Engineer: The target is glutaredoxin 3 from Collinsella sp. AK_207A, possibly just one domain of it. Target sequence: MTESKYTLYVLDGCPFCTKVLTYMKEHGIELPVVSITGNEAARAELVRVGGKAQCPCLFIDGKPMYESGDIVDYLAKTFA
The binder is a nanobody, and its starting sequence is this: QVQLVQSGGGLVQAGGSLRLSCAASVRLTPDNLMGWYRQAPGKQRELVADILIDTNTLYADSGKGRFTISRDNAKNTVYLQMNRLKPEDTAVYYCHAIFFGPGSEGAWGQGTQVTVSS

This is the structural model for those sequences.
Amino acid sequence: MTESKYTLYVLDGCPFCTKVLTYMKEHGIELPVVSITGNEAARAELVRVGGKAQCPCLFIDGKPMYESGDIVDYLAKTFA
Amino acid sequence: QVQLVQSGGGLVQAGGSLRLSCAASVRLTPDNLMGWYRQAPGKQRELVADILIDTNTLYADSGKGRFTISRDNAKNTVYLQMNRLKPEDTAVYYCHAIFFGPGSEGAWGQGTQVTVSS
């Protein structure tokens, strides 16, 4: 069963990714997180769907949202 | 203001080689994911190759075995060596990198035309 509407793609050591992850932890938001670090399949999928190897990227029903500030704003509005 | 400045494109005959360069205006660390993309007229931009930490590379099938991505961290530069070029490699090539700092979290180079004549 495909259960997740959301998947967050991250790159280890990326401070923009840490910003989103910290926001999620502080607000009790749990959604699937996939790191592209050392994971060529995940990196290829991010590029295939998102168009560029840039993190963080939130997939919403398979549609990419880039930029950590926009992602945090979306999460704040959606998981209020 | 982070900028990526590209060089090395041009016109080449089929079977020839080109080396593309992309230099960052700020110091990059090995953790900056950098890559090359290309866009032919009327087509979507596509990945050619990317590199994370000097040796963690990904190649698209279209150039696999012919193209090599590498980086020189001392020069803040990423390279794409393109060998055995074909007319279908004709496109504008763009570099992209993730930057850690204020502003947009990624940047694109200005693009360089590669034209492969038959």
Residue numbers simply run along each chain. How does the starting design sit?

Analyst: It sits across the region around the target's C14-P15-F16-C17 motif, the active-site pattern typical of glutaredoxins. In CDR2, the binder's D50 forms a salt bridge with target R43, N56 hydrogen-bonds to the same arginine, and L58 packs against it. L52 reaches target L11 and T37. In CDR3, I98 lies on target Q54, F100 covers C14, P15 and F16, and E105 hydrogen-bonds to S68 while sitting close to the like-charged E67. From the framework, Y37 and W108 pack on target K52, and L47 on V47.

Engineer: What do these descriptions rest on?

Analyst: Computation alone: the structures are modelled, and each reported effect comes from a structure prediction model's score for the interface, not from a measurement. Whether any of these designs really binds is unknown.

Engineer: The first mutant combines L to M at position 58, I to Q at position 98 and G to M at position 101. Should I expect it to leave binding to the target intact, or change it?

Analyst: Change it, for the better, according to the prediction, so all three substitutions enter the reference. M58 in CDR2 still packs on target R43 and adds E40 and A44. In CDR3, Q98 keeps Q54, adds C55 and hydrogen-bonds to C55's backbone, while M101 only brushes F16, as G101 did. The hydrogen bond from S104 to target E67 disappears. Glutamine's polarity probably suits this spot, but the three changes came together, so none can take the credit alone.

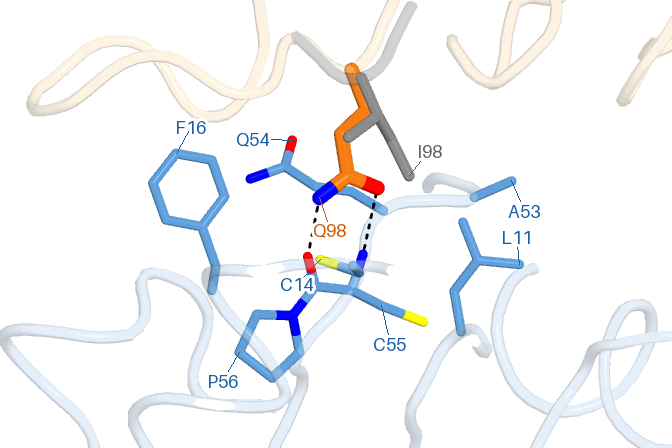
I98Q in close-up, with the old side chain in gray, the new one in orange and target residues including Q54 and C55 in blue. Only one of the repeated predictions is pictured each time, with dashes for its possible hydrogen bonds; the discussion ignores those that don't recur across predictions.

Engineer: Next, Q to F at position 98 in CDR3. Does it make the binder bind the target better?

Analyst: No, it is predicted to bind worse, and Q98 stays. Q98 packs on target Q54 and C55 and hydrogen-bonds to C55's backbone. F98 keeps both neighbors and adds L11 and C14, yet loses the hydrogen bond. The likely reason is that phenylalanine's side chain has no polar group to replace it.

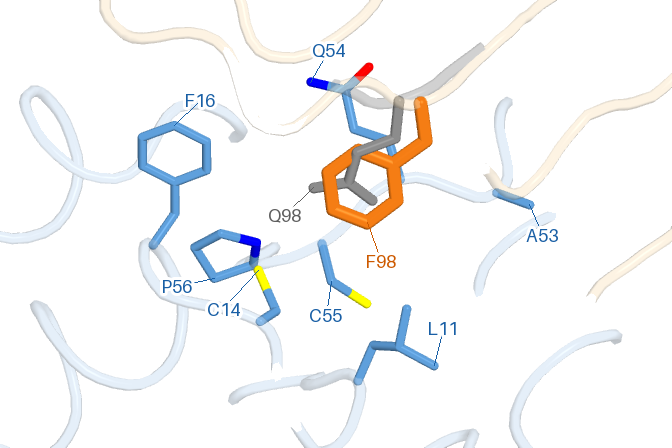
Q98F in close-up, with target residues L11, C14, Q54 and C55 among those drawn.

Engineer: Now a mutant with M to Y at position 58, Q to F at position 98 and F to Y at position 100. Would one anticipate it to bind the target less well than the reference?

Analyst: Yes, its predicted binding is much weaker, and the reference stands. In the reference, M58 packs on target E40, R43 and A44, Q98 holds C55, and F100 covers C14, P15 and F16. With the three aromatic residues, the model finds no placement it trusts, so no new contacts can be read. Losing the Q98 hydrogen bond may contribute, since Q98F alone is also predicted to be worse. The shares of M58Y and F100Y remain unknown.

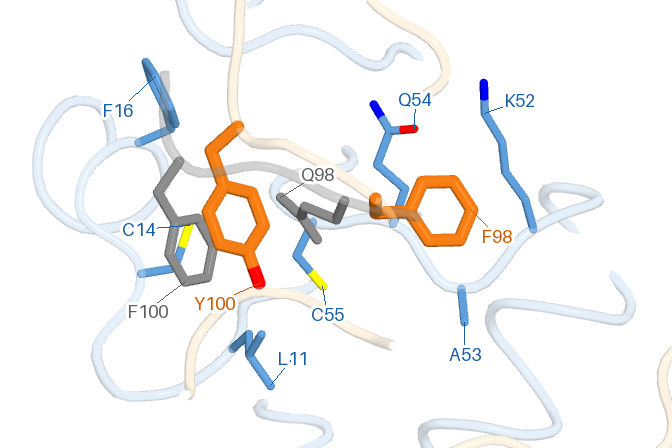
Q98F and F100Y in close-up, with target residues including C14, F16, Q54 and C55.

Engineer: How would L to M at position 33, Q to H at position 98 and G to H at position 106, all together, change the binder's engagement with the target?

Analyst: They weaken it severely in the prediction, so none is kept. In the reference, L33 in CDR1 packs on target A53, Q98 bonds to C55's backbone, and G106 in CDR3 only grazes Q54. The mutant has no dependable modelled pose. Histidine is polar but differs from glutamine in shape, which may matter at position 98; the combination cannot show which substitution does the damage.

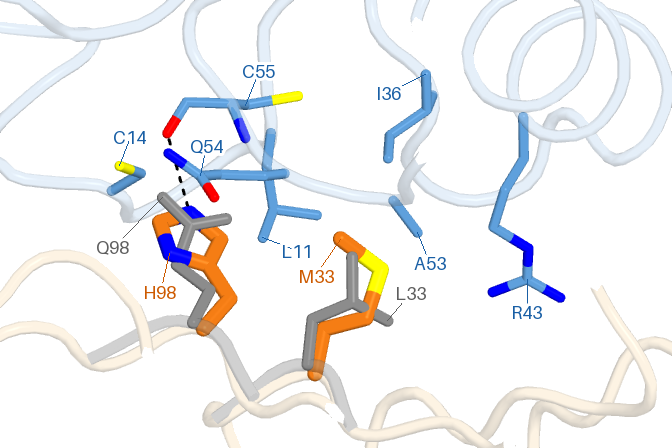
Q98H and L33M in close-up, with target residues including R43, A53, Q54 and C55.

Engineer: Estimate whether S to P at position 104, near the end of CDR3, improves, impairs or maintains binding.

Analyst: It likely improves binding, by the prediction, and P104 joins the reference. S104 has no steady contact with the target at this stage, and P104 only skims target E67. The contacts therefore do not explain the gain. Proline is stiffer than serine and might steady the loop, but that is an inference.

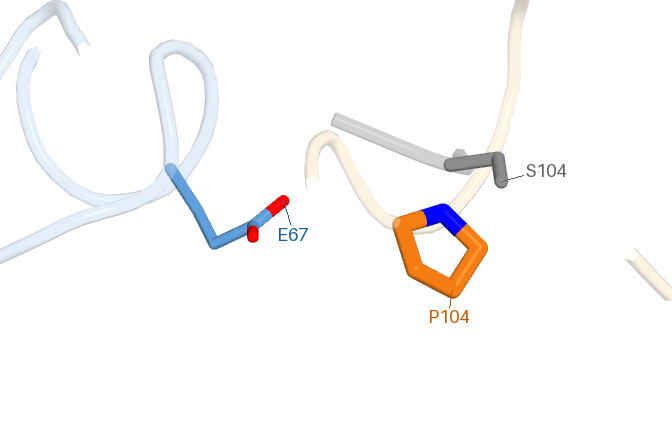
S104P in close-up, with target residue E67.

Engineer: The next mutant carries T to Y at position 57, H to M at position 96 and F to M at position 100. Is it an improvement over the reference for binding the target?

Analyst: No, it's a large step backward in the prediction, and all three are dropped. H96 in CDR3 packs on target K52 and Q54 and hydrogen-bonds to Q54; M96 packs on A53 instead. Y57 in CDR2 touches E40 and R43 as lightly as T57 did, and M100 keeps F100's contacts with C14 and P15. The hydrogen bond from N56's backbone to R43 is also gone. Methionine cannot replace histidine's hydrogen bond, a plausible part of the loss, though the substitutions are not separated here.

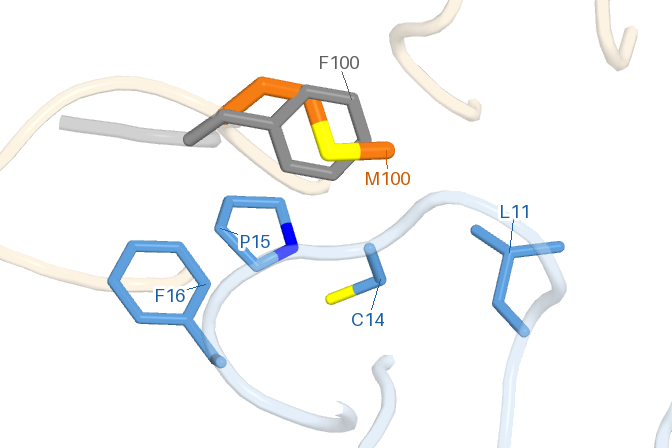
F100M in close-up, with target residues L11, C14, P15 and F16.

Engineer: Consider D to Q at position 50, in CDR2. Should I expect it to leave binding to the target intact, or change it?

Analyst: Change it, for the worse, and by a large margin in the prediction; D50 stays. D50 packs on target R43 and forms a salt bridge with it. With Q50, the model has no reliable pose. Glutamine is polar but uncharged, so it cannot supply that salt bridge, which probably matters here.

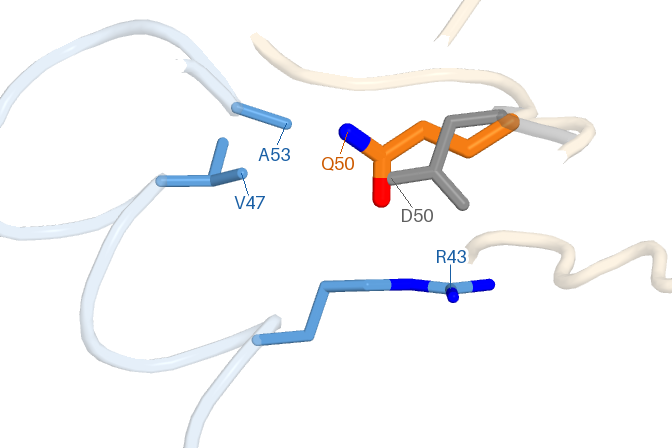
D50Q in close-up, with the mutant laid onto the earlier design's pose and target residues R43, V47 and A53 drawn.

Engineer: What about F to M at position 100, this time alone? Does it make the binder bind the target better?

Analyst: Yes, predicted binding goes up, and M100 joins the reference. F100 packs on target C14 and P15; M100 keeps C14 and exchanges P15 for L11. Elsewhere, L33 gains contact with R43 and Q98 with L11, while E105's backbone loses its hydrogen bond to E67. Methionine is flexible and nonpolar, which may suit the ground between L11 and C14. It also means that the earlier triple's loss does not come from F100M by itself.

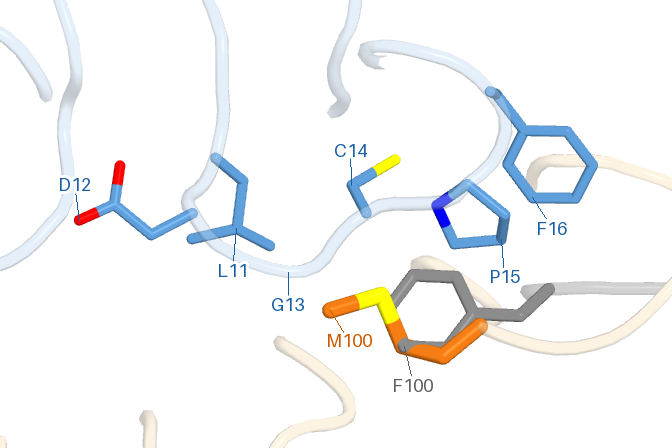
F100M in close-up, with target residues including L11, C14, P15 and F16.

Engineer: Back to position 50, now D to W. Would one anticipate this mutant to bind the target less well than the reference?

Analyst: Yes, its predicted binding is far weaker, so D50 remains. The salt bridge between D50 and target R43 has no counterpart to examine, because the model gives no trustworthy pose for W50. Tryptophan is bulky and uncharged, and either trait could plausibly hurt beside that arginine.

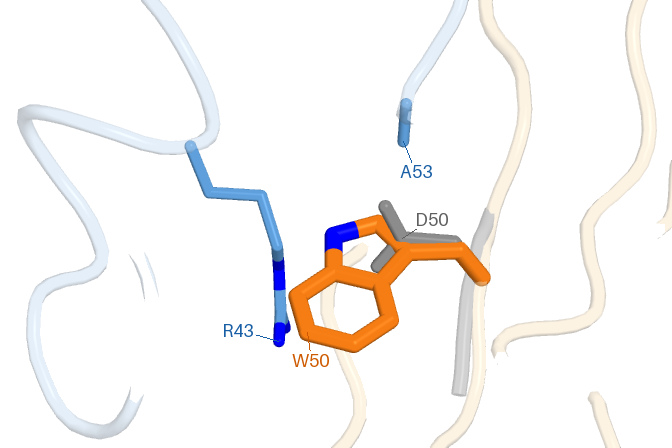
D50W in close-up, with the mutant laid onto the earlier design's pose and target residues R43 and A53 drawn.

Engineer: How would Q to I at position 98, which restores the starting residue there, change the binder's engagement with the target?

Analyst: It weakens engagement greatly in the prediction, and Q98 is retained. Q98 now packs on target L11, Q54 and C55 and hydrogen-bonds to C55's backbone. I98 yields no pose firm enough to interpret. Isoleucine's side chain cannot hydrogen-bond, so the loss of that polar link is the likeliest reason.

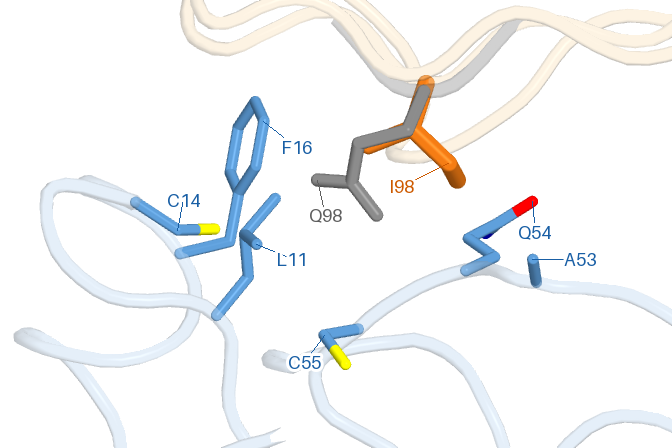
Q98I in close-up, with the mutant laid onto the earlier design's pose and target residues including L11, Q54 and C55 drawn.

Engineer: Estimate whether D to E at position 50 improves, impairs or maintains binding.

Analyst: It likely impairs binding, by the prediction, so D50 stays. E50 still packs on target R43 and keeps the salt bridge. What goes missing is nearby: the binder's L47 no longer packs on target V47, and M58 loses A44. Glutamate is longer than aspartate, and that extra length may disturb its neighbors.

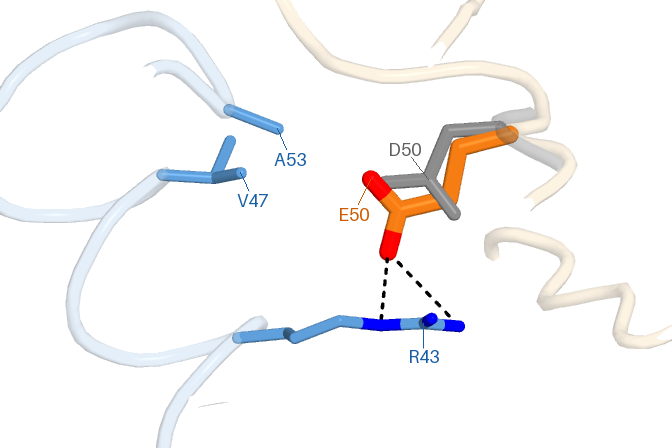
D50E in close-up, with target residues R43, V47 and A53.

Engineer: Is the mutant with T to K at position 57, in CDR2, an improvement over the reference for binding the target?

Analyst: No, it's predicted to be on par, and the reference keeps T57. T57 barely meets target R43; K57 touches R43 and E40 just as faintly. With so little contact either way, a small effect is unsurprising. Lysine's positive charge lies near both a like charge and an opposite one, which may roughly cancel.

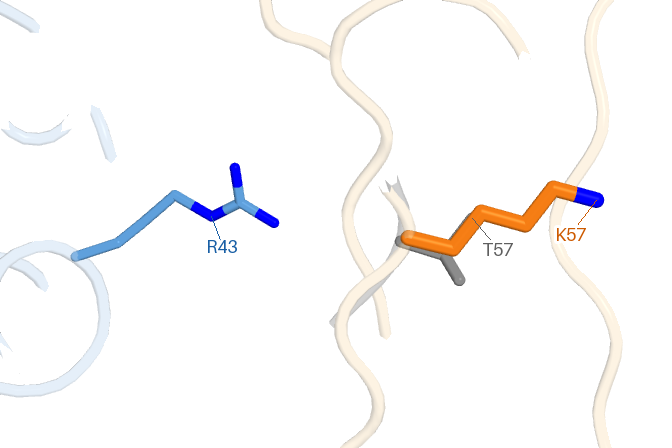
T57K in close-up, with target residue R43.

Engineer: Position 50 again, this time D to Y. Should I expect it to leave binding to the target intact, or change it?

Analyst: Change it, for the worse, with a large predicted loss; D50 is kept. Its packing and salt bridge with target R43 cannot be traced in the mutant, whose modelled pose is unreliable. Tyrosine is polar at its tip but normally uncharged, so the missing negative charge is again the simplest inference.

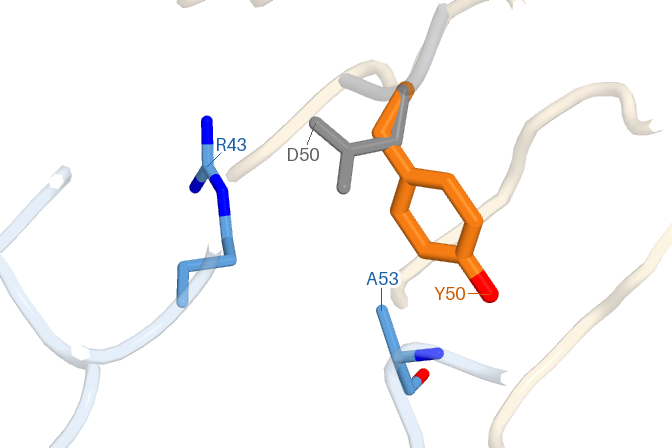
D50Y in close-up, with the mutant laid onto the earlier design's pose and target residues R43 and A53 drawn.

Engineer: M to G at position 100 strips that side chain away. Does it make the binder bind the target better?

Analyst: No, it is predicted to bind worse, and M100 stays. M100 packs on target L11 and C14, whereas G100 merely grazes P15 and F16. The neighboring M101 moves into contact with P15 and F16, but L33 loses R43 and Q98 loses L11. Glycine has no side chain to fill the space, and M101's new contacts do not seem to compensate.

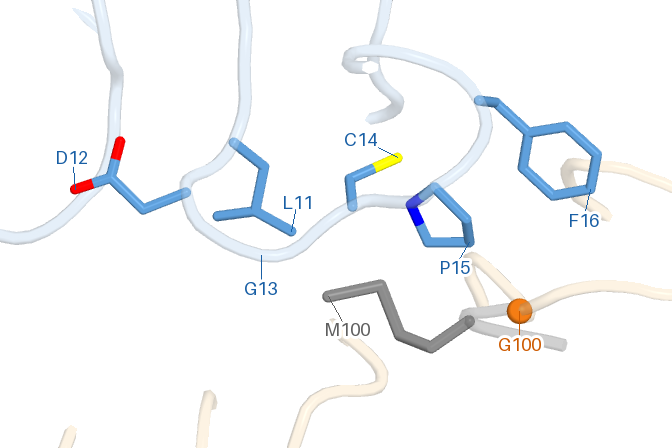
M100G in close-up, with target residues including L11, C14, P15 and F16.

Engineer: Next come three CDR2 substitutions together: L to D at position 52, N to W at position 56 and T to I at position 57. Would one anticipate this mutant to bind the target less well than the reference?

Analyst: Yes, its predicted binding is far weaker, and none is adopted. L52 packs on target L11, N56 hydrogen-bonds to R43, and T57 hardly touches R43. The mutant's pose is too uncertain to show what replaces them. A charged aspartate is a poor match for the greasy L11, which may be part of the problem, but the three effects cannot be separated.

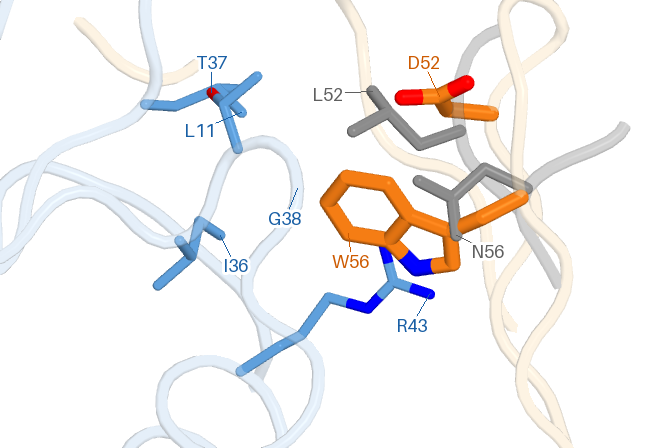
L52D and N56W in close-up, with the mutant laid onto the earlier design's pose and target residues including L11, T37 and R43 drawn.

Engineer: How would E to S at position 105, in CDR3, change the binder's engagement with the target?

Analyst: It weakens engagement severely in the prediction, so E105 stays. E105 packs on target F16, E67 and S68 and hydrogen-bonds to S68, both side chain and backbone. S105 keeps F16 and hydrogen-bonds to Q54 and E67, but the S68 contacts vanish. Serine is smaller, which probably costs that hold. Relief from the like charge of E67 evidently does not make up for it in the model.

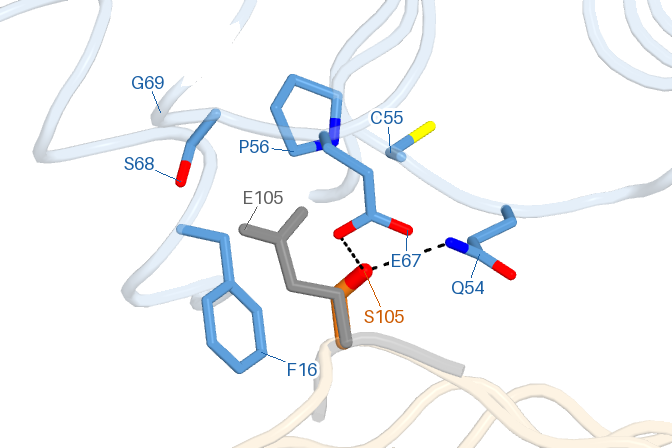
E105S in close-up, with target residues including F16, Q54, E67 and S68.

Engineer: Estimate whether D to F at position 31, L to S at position 52 and G to T at position 103, combined, improve, impair or maintain binding.

Analyst: They likely impair it, with a large predicted loss, and the reference is unchanged. D31 in CDR1 lightly touches target L11, L52 packs on L11, and G103 in CDR3 skims F16. None of the replacements has a steady contact. L33 also loses R43, Q98 loses L11, and M100 gives up L11 for P15. Serine is smaller and more polar than leucine, a plausible contributor to the lost L11 packing, but the blame stays shared.

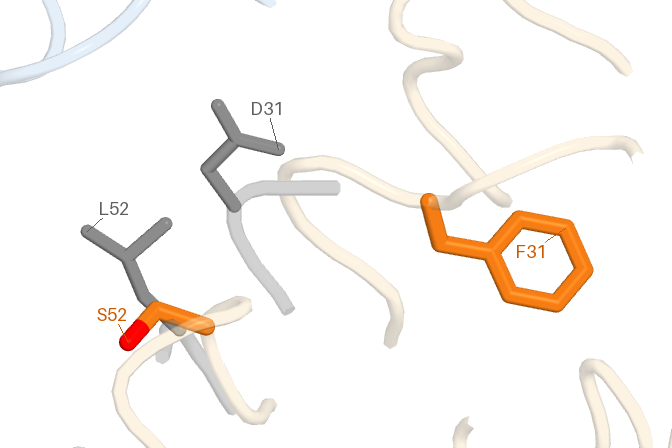
D31F and L52S in close-up, with the old binder laid onto the new pose and no target residue near enough to be drawn.

Engineer: Q to F at position 98 returns, now with P104 and M100 in the background. Is this mutant an improvement over the reference for binding the target?

Analyst: No, it's a large step backward in the prediction, and Q98 stays. Q98 packs on target L11, Q54 and C55 and hydrogen-bonds to C55's backbone; F98 has no pose the model supports with confidence. As before, phenylalanine cannot supply that hydrogen bond. Why the loss is larger in this background is not clear from the contacts.

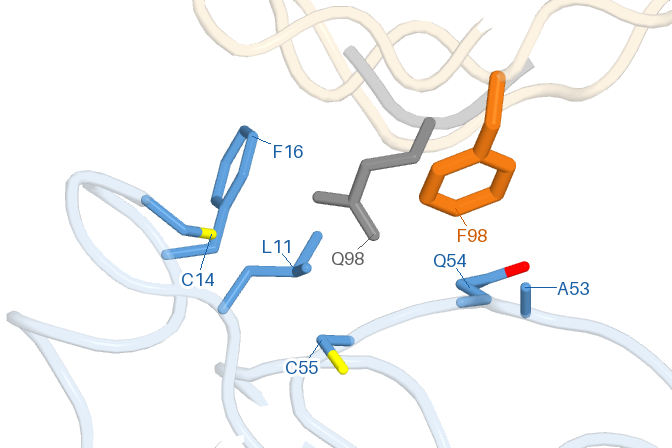
Q98F in close-up, with target residues including L11, C14, Q54 and C55.

Engineer: Which design finishes as the best, then?

Analyst: The reference carrying L58M, I98Q, F100M, G101M and S104P, which is predicted to be far better than the start. Final sequence: QVQLVQSGGGLVQAGGSLRLSCAASVRLTPDNLMGWYRQAPGKQRELVADILIDTNTMYADSGKGRFTISRDNAKNTVYLQMNRLKPEDTAVYYCHAQFMMPGPEGAWGQGTQVTVSS

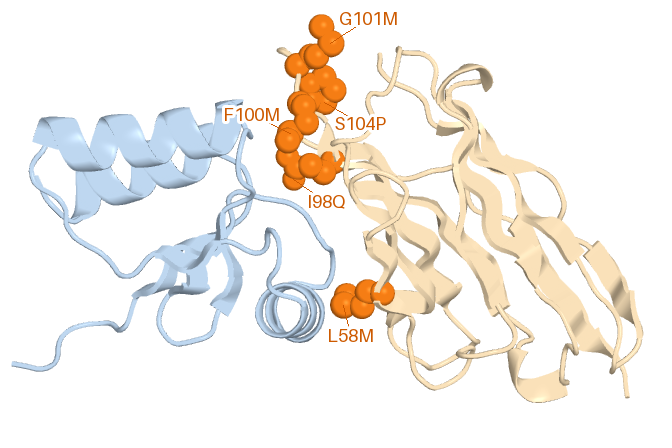
The whole final complex, with the target in pale blue, the binder in pale orange and the side chains that differ from the start as orange spheres.

Engineer: What does this target want from a binder?

Analyst: The predictions favor a short, negatively charged residue at binder position 50, facing target R43. Uncharged replacements fare far worse, and even glutamate falls short. Position 98 favors glutamine, which reaches C55's backbone; avoid phenylalanine or isoleucine there. Position 100 favors a flexible, nonpolar methionine against L11 and C14, over both phenylalanine and glycine. Position 105 favors glutamate for its hold on S68, despite nearby E67.

Engineer: And where is the advice less certain?

Analyst: Proline is favored at position 104, though the contacts don't say why. Keeping leucine at 52 against target L11 and histidine at 96 against Q54 looks prudent, but changes there were tried only in combinations. M58 and M101 likewise arrived in a group, so their separate value is open. Position 57 tolerates lysine in the prediction and seems to carry little of the interface.